# Shaping a nanobody against an MftR C-terminal domain

A phenylalanine stands out from one helix of the target, an MftR C-terminal domain-containing protein from Microbacteriaceae. The starting design, a 124-residue nanobody, surrounded that ring with side chains from its framework and all three binding loops (CDRs).

Target sequence: MHAAGTYFDRDKRPFSRARQTIIEADPALQERELGKLATLKIHLGALLRDRGVPEPAATIAAETAVTVFHLTFQRWIAPGEERSFEDIASERLDALASLVHPVR

Starting nanobody: DVQLVESGGGLVHPGGSLRLSCAASGRTSSLLLVGWFRQAPGKDREFVAAIYWGGGTAYYADSVQGRFTISRDNDKNSVYLQMNSLKPEDTAVYYCAADDPRRGPFAGALDLYWGRGTQVTVSS

Predicted complex (target, then binder):
């Protein structure tokens, strides 16, 4: 999560918004973008397994991380959004943690 | 697999004009968005302008809107930045950048090809 945040400098946000406008107008480009997310999930899962994370935890963690990233990106490029990628990501992670917090 | 080469930088007086060029070579047919960023000494890099490679729609930072014009020459695989009414605050190294959506995940828009940059100096 922290490493992904370093790719999302606020100076790139206008470029990313323009890019997203183009993608949203073209279903073939949308499908290509979804395929790239699927590839990222596979790569991250493999990385976690290489570091000793066992299944099913490696797959669950990879899927969750990419989902949080995707939701963060969608908010980050939304019209009028000026918060950093890291701040938006932290909000999403807090929401997730609230859902899975153990009952005492 | 895509190379970007900037040219056209130089020294100009306030109120003057320069035209920057970015020549793209290699696997350019898949490019989606090509544009310009700039970085002044000691400052963060900032977005300047971008153009849809396929359709020609242009996008501008507020600070350059109305003064800069981005365009594409299909025959020359080149993108141009016409900079008019230049101000001392426009002084920076200008970088060409290109998005190839075949390179990575959604965040791949941020894994851009970059040129080496061309210096623009606006001195009073």
């Amino acid at each position: 999560m922290h490493a992904a945040g370093t790719y999302f400098d606020r100076d790139k946000r206008p470029f990313s918004r323009a890019r997203q406008t183009i993608i949203e107008a073209d279903p073939a480009l949308q499908e290509r973008e979804l395929g790239k997310l699927a590839t990222l999930k596979i790569h991250l899962g493999a990385l976690l397994r290489d570091r000793g994370v066992p299944e099913p935890a490696a797959t669950i963690a990879a899927e969750t991380a990419v989902t949080v990233f995707h939701l963060t990106f969608q908010r980050w490029i939304a019209p009028g959004e000026e918060r950093s990628f890291e701040d938006i990501a932290s909000e999403r992670l807090d929401a997730l943690a609230s859902l899975v917090h153990p009952v005492r | 697999d895509v190379q970007l080469v900037e040219s056209g930088g130089g020294l100009v007086h306030p109120g003057g004009s320069l035209r920057l060029s970015c020549a793209a070579s290699g696997r350019t047919s898949s490019l989606l968005l090509v544009g310009w960023f700039r970085q002044a000494p000691g400052k963060d890099r900032e977005f300047v302008a971008a153009i849809y490679w396929g359709g020609g729609t242009a996008y501008y930072a507020d600070s350059v809107q109305g003064r800069f014009t981005i365009s594409r020459d299909n025959d020359k695989n080149s993108v141009y930045l016409q900079m008019n009414s230049l101000k001392p605050e426009d002084t920076a190294v200008y970088y060409c950048a290109a998005d190839d959506p075949r390179r990575g995940p959604f965040a791949g828009a941020l894994d851009l090809y970059w040129g080496r940059g061309t210096q623009v100096t606006v001195s009073s």

Nothing here was measured: the structures were predicted, and every statement about binding was inferred from them. Numbering runs sequentially along each chain, not by an antibody scheme. Mutations were always in the nanobody, and each round was compared with the working design, the best one up to that point.

## CDR3 and CDR1 against the target helices

Round 1 changed Ala107 to Thr in CDR3, and predicted affinity increased. Alanine had made no lasting contact. Threonine, which offers both a hydroxyl and a methyl group, hydrogen-bonded to the backbone of target Glu33 and rested against target Leu37. The variant became the working design.

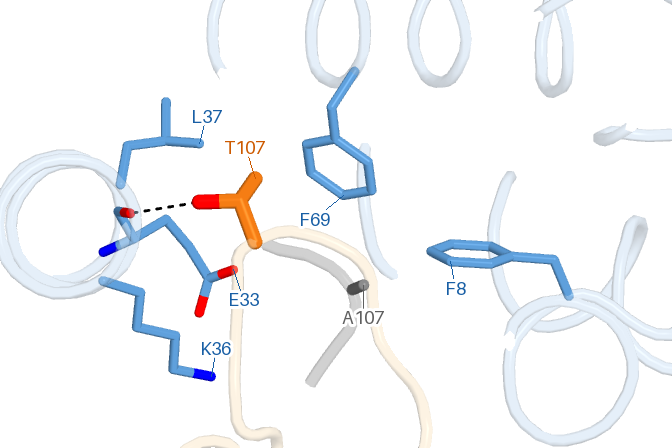
Ala107 to Thr near target Glu33, Lys36 and Leu37, with the old side chain gray, the new one orange and target residues blue. These views use one predicted model apiece and draw its polar contacts as dashes; the description keeps to bonds found in a majority of the models.

Round 2 tried Gly35 to Leu in CDR1, for a large predicted loss. Glycine had only grazed the central ring, target Phe15, and with leucine the model could not place the nanobody reliably. There was probably no room for the side chain.

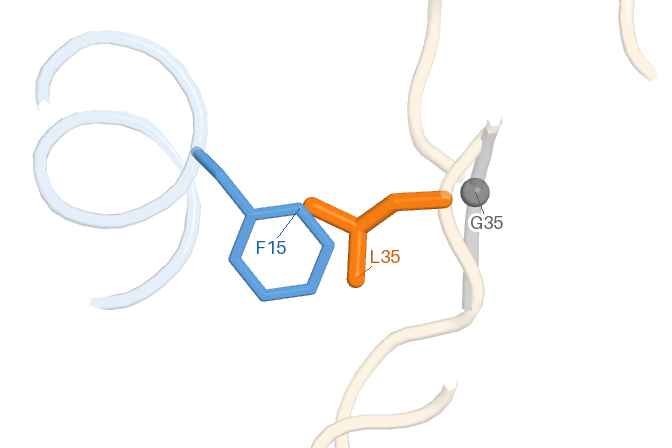
Gly35 to Leu beside target Phe15, with the variant laid onto the earlier pose.

Round 3 paired Leu33 to Ile with Phe106 to Tyr, and predicted binding was essentially unchanged. Ile33 added target Ile22 to its neighbors. In CDR3, Tyr106 hydrogen-bonded to target His70 and met Leu37, but left Tyr7, Phe8 and Leu40. This looked like an even trade, and neither mutation was kept.

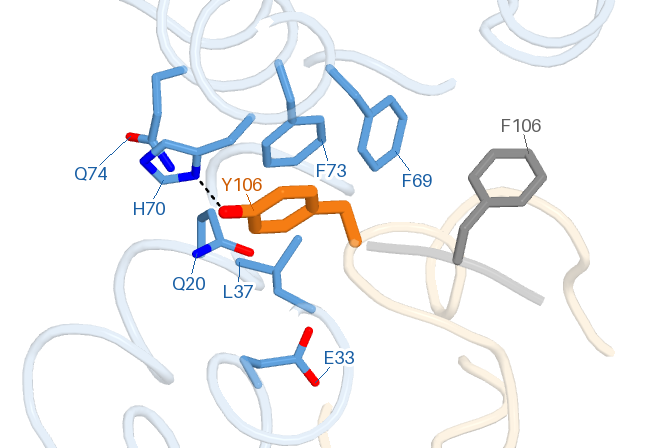
Phe106 to Tyr near target Leu37, Phe69 and His70, with the old binder laid onto the new pose.

Round 4 combined Leu33 to Met with Gly108 to Tyr, and the result was predicted to bind better. Met33 also reached target Ile22. Glycine had offered only a backbone hydrogen bond, whereas Tyr108 settled among target Phe8, Gln20, Phe69 and Phe73 and hydrogen-bonded to His70. A ring suits such an aromatic pocket, although the two contributions could not be separated. Both mutations were carried forward.

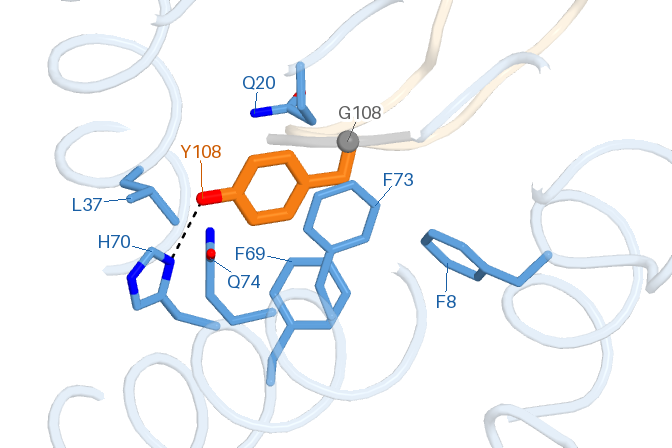
Gly108 to Tyr among target Phe8, Phe69, His70 and Phe73.

## The Phe15 helix and the aromatic pocket

In round 5, Ala50 to Ile in CDR2 made the nanobody less likely to bind, by the model. Isoleucine stayed on target Phe15 and reached Arg19, but the nanobody's Met33 lost target Ala18 and its Leu110 lost a contact with target Lys12. The extra bulk may have disturbed its neighbors in this setting, and alanine stayed.

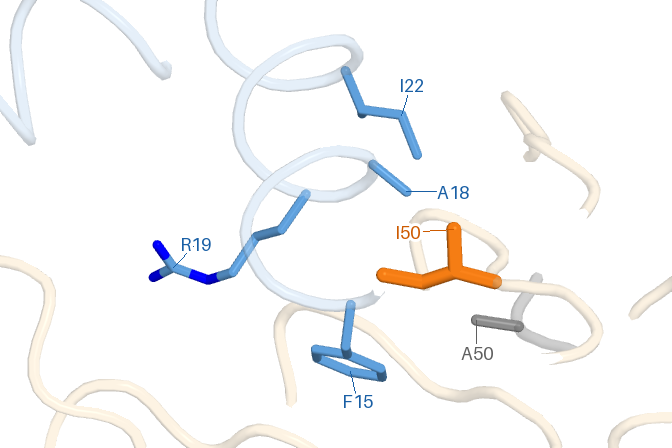
Ala50 to Ile beside target Phe15, Ala18 and Arg19.

Round 6 changed Pro101 to Gln and Tyr108 to Gln, and predicted affinity decreased. Gln101 hydrogen-bonded to target Arg32, while Gln108 left the aromatic pocket for target Phe15, Ser16 and Arg19. The new polar contacts apparently did not make up for the vacated pocket.

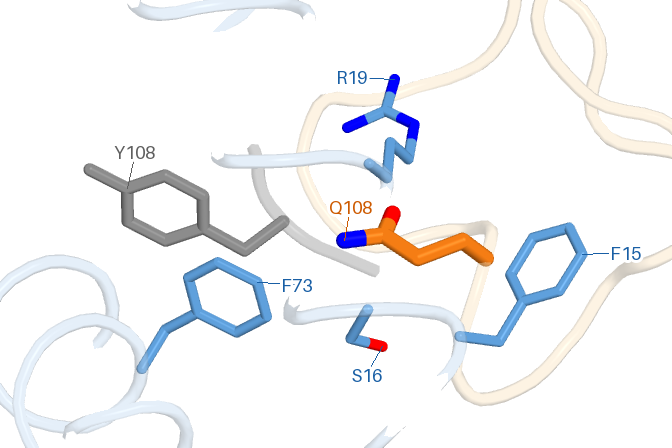
Tyr108 to Gln with target Phe15, Ser16, Arg19 and Phe73, the old binder laid onto the new pose.

Round 7, Phe106 to Ile, left predicted affinity about level and was not adopted. Phenylalanine had touched target Tyr7, Phe8, Leu40 and Phe69, and isoleucine retained only Phe69. The ring seemed dispensable, perhaps because the nanobody's Ala109 now met target Phe8.

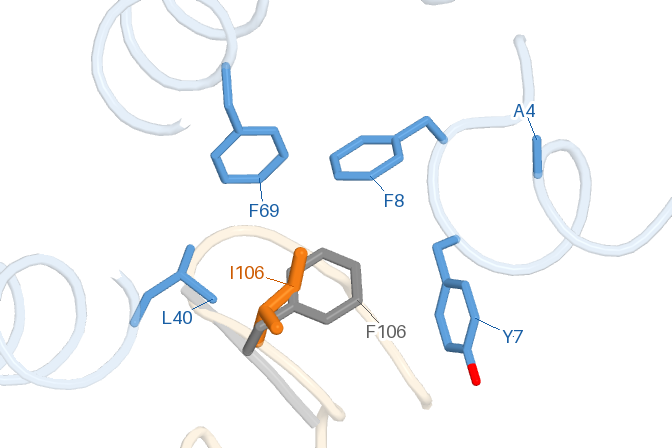
Phe106 to Ile near target Tyr7, Phe8, Leu40 and Phe69.

Round 8 brought together Ala50 to Ile, Tyr59 to Gln and Phe106 to Val, for a predicted gain. Ile50 covered target Phe15, Ala18 and Arg19. Gln59, also in CDR2, kept tyrosine's contacts with target Ala18, Thr21 and Ile22, and Val106 held target Leu40 and Phe69. Framework Asp44 gained a salt bridge to target Arg10.

Ile50 had been unfavorable alone, so the smaller side chains at 59 and 106 may have let the nanobody settle around it. No single mutation could be credited, and all three entered the working design.

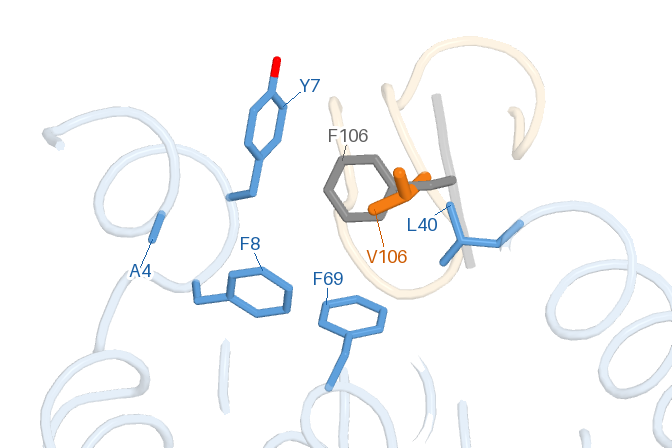
Phe106 to Val near target Tyr7, Phe8, Leu40 and Phe69.

## Around target Arg19

Round 9 tested Ile50 to Leu with Leu110 to Pro, a pair predicted to bind worse. Leu50 added a contact with target Ile22. Pro110, in CDR3, stayed against target Phe15 and Arg19 but lost leucine's backbone hydrogen bond to Lys12, plausibly because proline has no amide hydrogen to donate. The salt bridge from nanobody Asp44 also disappeared.

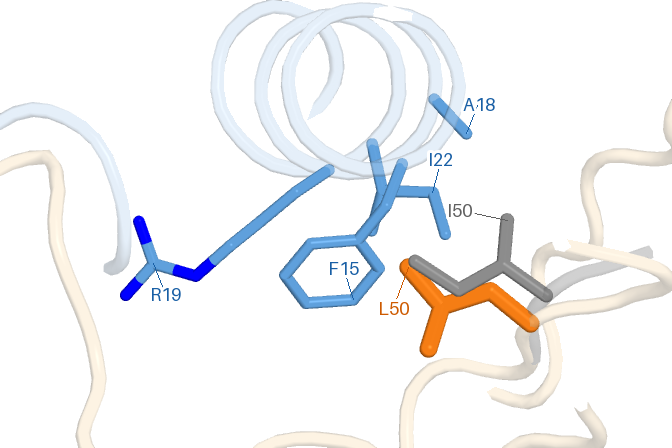
Ile50 to Leu beside target Phe15, Ala18, Arg19 and Ile22.

With Asp99 to Thr and Pro101 to Val in round 10, predicted affinity fell sharply. Aspartate had formed a salt bridge with target Arg19, while neutral threonine found no steady partner. Val101 touched target Arg32, where proline had only skimmed Arg19 and Lys36. The missing charge pair was the likelier cause, though it was not tested alone.

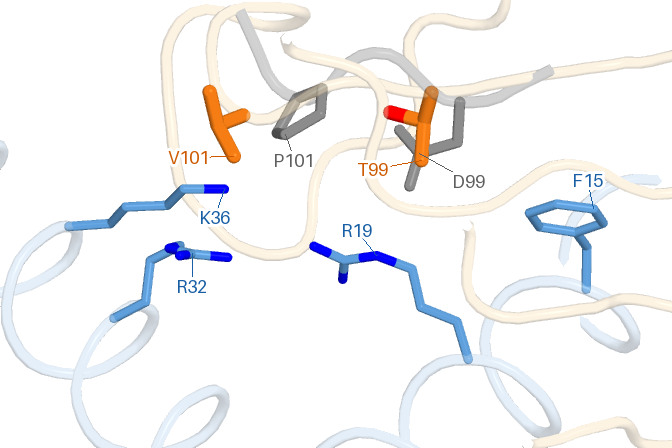
Pro101 to Val and Asp99 to Thr near target Phe15, Arg19, Arg32 and Lys36.

Round 11 made Leu110 to Phe, and the model rated binding less likely. Phenylalanine preserved leucine's contacts, including the backbone hydrogen bond, and also leaned on target Lys12. The contacts did not explain the loss.

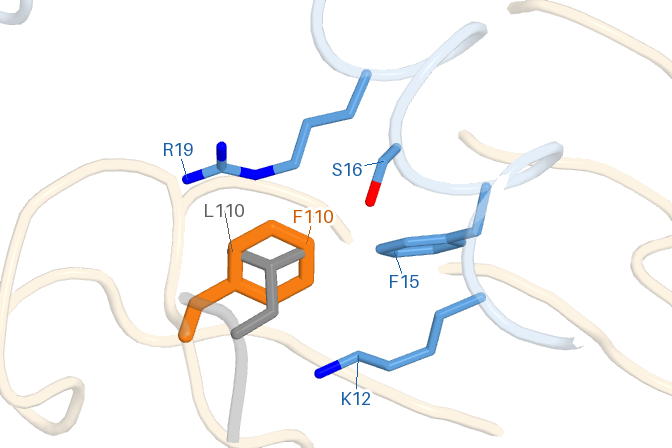
Leu110 to Phe among target Lys12, Phe15, Ser16 and Arg19.

Round 12 combined Gln59 to Tyr with Leu110 to Glu and was predicted to bind far worse. Tyr59 touched the same target residues as glutamine. Glu110 formed salt bridges with target Arg19 and Lys36, but gave up Phe15 and came close to the like-charged Glu33. Lost nonpolar contact and repulsion may have outweighed the new charge pairs.

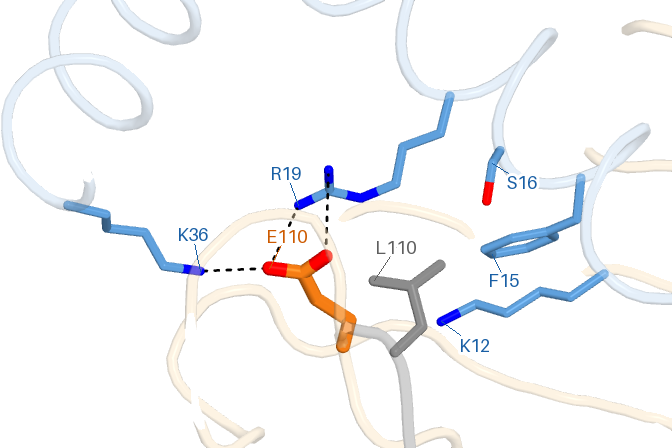
Leu110 to Glu near target Lys12, Phe15, Arg19 and Lys36.

## The flanks: target Tyr7, Ile22 and Lys36

Round 13 changed Ala109 to Val in CDR3, a predicted loss. Both side chains lay against target Tyr7 and Phe8, but with valine the neighboring Leu110 lost its backbone hydrogen bond to target Lys12. The branched side chain may have nudged the loop out of place.

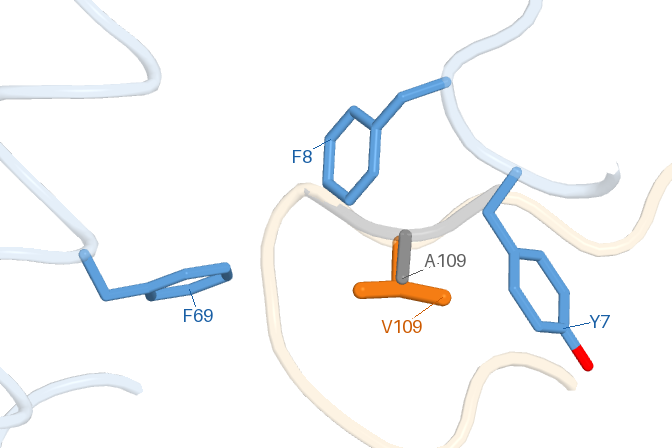
Ala109 to Val beside target Tyr7, Phe8 and Phe69.

Round 14 introduced Tyr52 to Leu, Gln59 to Val and Pro105 to Trp, and predicted affinity dropped steeply. In CDR2, Leu52 lost target Leu29 and Val59 lost target Thr21, while in CDR3 Trp105 traded target Tyr7 for Leu40. The shorter CDR2 side chains covered less surface, but any of the three could have been responsible.

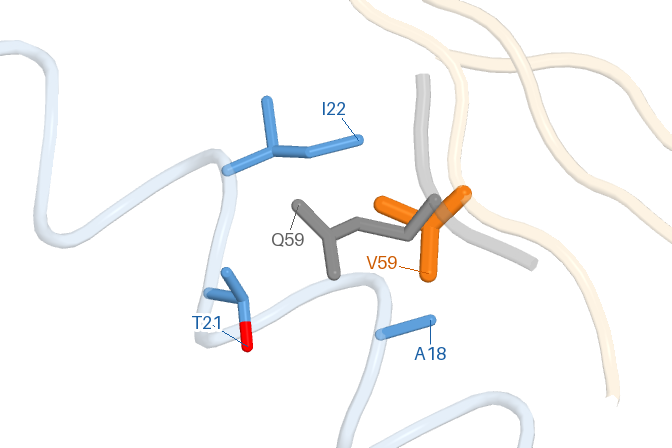
Gln59 to Val beside target Ala18, Thr21 and Ile22.

In round 15, Met33 to Leu restored the starting residue and made binding far less likely, by the model. Both side chains touched target Arg19 and Ile22, so direct contacts did not account for it. Elsewhere, the nanobody's Thr57, Asp99 and Val106 lost contacts with target Ile22, Arg19 and Phe69, respectively. Flexible methionine may have fitted this version of the interface more easily.

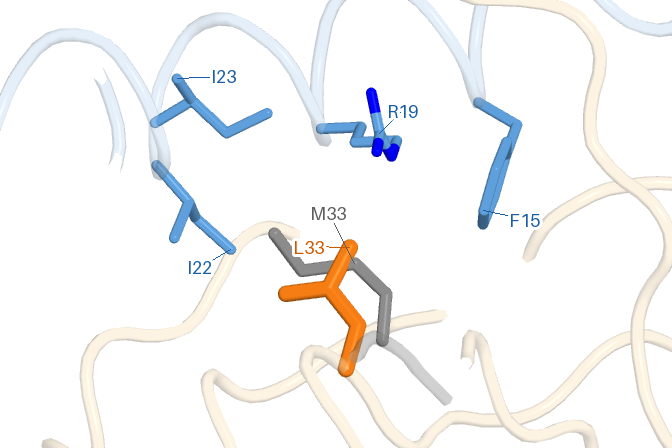
Met33 to Leu near target Phe15, Arg19, Ile22 and Ile23.

Round 16 tried Thr107 to Tyr with Asp111 to Thr, and predicted affinity decreased. Tyr107 gained a backbone hydrogen bond to target Arg19 and lay along Glu33 and Lys36, but left Leu37. Thr111 kept only a faint touch on target Tyr7, which aspartate had rested against. Either lost contact could have mattered.

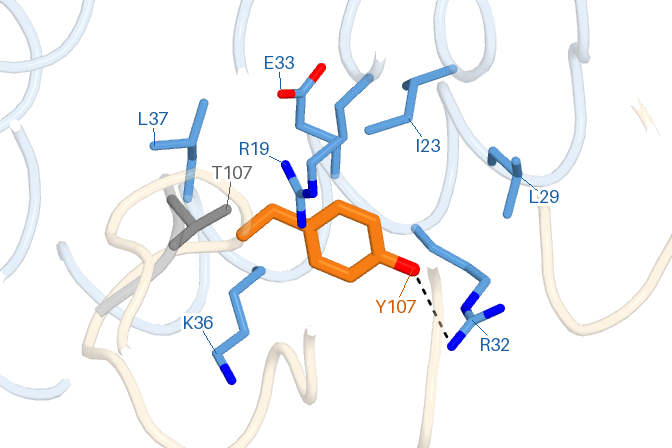
Thr107 to Tyr among target Arg19, Glu33, Lys36 and Leu37.

## The pocket at target Phe69, His70 and Phe73

Round 17, Gly35 to Glu with Tyr108 to Arg, produced a large predicted loss. Glu35 pressed a charged side chain against target Phe15, Arg108 abandoned the pocket for target Tyr7, and the whole nanobody shifted. Crowding at 35 and an emptied pocket were both plausible causes.

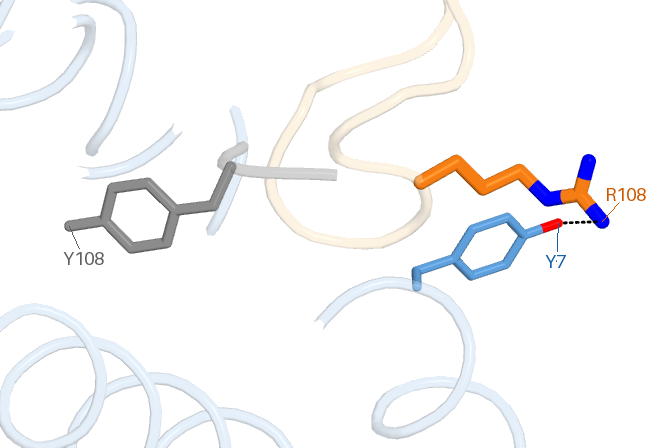
Tyr108 to Arg with target Tyr7, the old binder laid onto the new pose.

Round 18 paired Tyr108 to Trp with Asp111 to Glu, and predicted binding hardly moved. Tryptophan met the same target residues as tyrosine (Phe8, Glu33, Leu37, Phe69, His70 and Phe73) without hydrogen-bonding to His70. Glu111 stayed on target Tyr7. Filling the pocket with a ring seemed to matter more than that bond, and the working design stood.

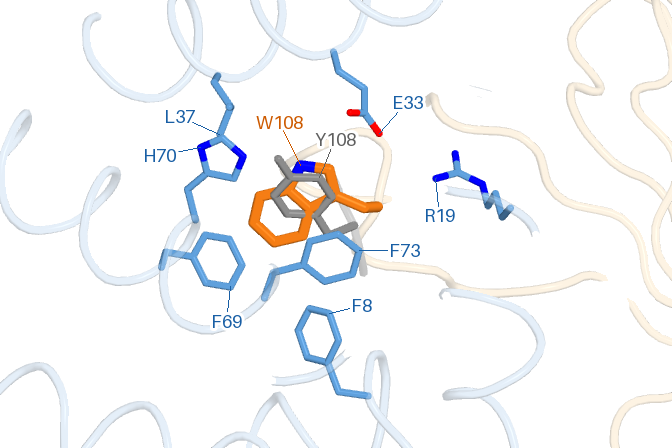
Tyr108 to Trp among target Phe8, Leu37, Phe69, His70 and Phe73.

Round 19 changed Pro101 to Leu and Tyr108 to Gly, giving a design predicted to bind much worse. Leu101 reached target Arg32, Gly108 had no stable contact, and the nanobody moved on the target. This again pointed to the pocket, although every replacement of Pro101 had also accompanied a predicted loss.

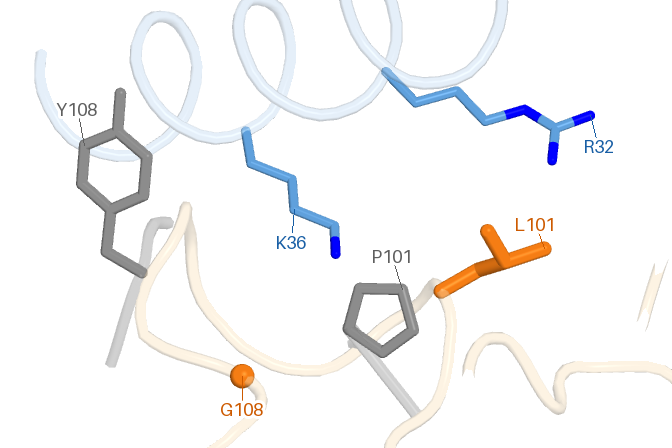
Tyr108 to Gly and Pro101 to Leu with target Arg32 and Lys36, the old binder laid onto the new pose.

## What this target wants from a binder

The best design overall came from round 8. It carried Met33, Ile50, Gln59, Val106, Thr107 and Tyr108, had a confidently modelled interface, and was predicted to bind far better than the start.

Final nanobody: DVQLVESGGGLVHPGGSLRLSCAASGRTSSLLMVGWFRQAPGKDREFVAIIYWGGGTAQYADSVQGRFTISRDNDKNSVYLQMNSLKPEDTAVYYCAADDPRRGPVTYALDLYWGRGTQVTVSS

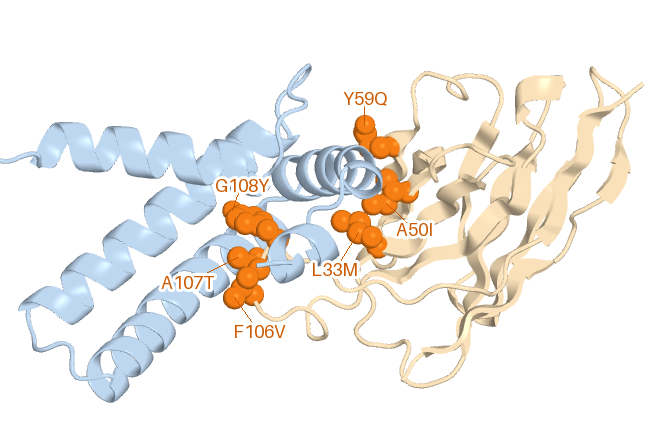
The final complex, with the target pale blue, the nanobody pale orange and side chains that differ from the start as orange spheres.

The predictions favor a nonpolar cradle for target Phe15, built from nanobody Phe37, Phe47, Ile50, Leu110 and Leu112, with glycine leaving space at 35. Ile50 was favored only alongside Gln59 and Val106. Around target Ile22, they favor methionine at 33, with Tyr52 and Gln59 nearby.

In CDR3, they favor a large aromatic side chain at 108, tyrosine or tryptophan, for the pocket formed by target Phe8, Phe69, His70 and Phe73. Beside it belong threonine at 107 and a small residue at 109, while 106 tolerates several side chains. Asp99 pairs with target Arg19, and framework Asp44 and Arg45 pair with target Arg10 and Asp11.

The predictions argue against bulk at 35 or 109, a nonaromatic residue at 108 and replacing Leu110. They also advise caution in changing Asp99 or Pro101, which were altered only in combinations. Extra contacts alone were a poor guide, since several variants gained hydrogen bonds or salt bridges and were still predicted to bind worse.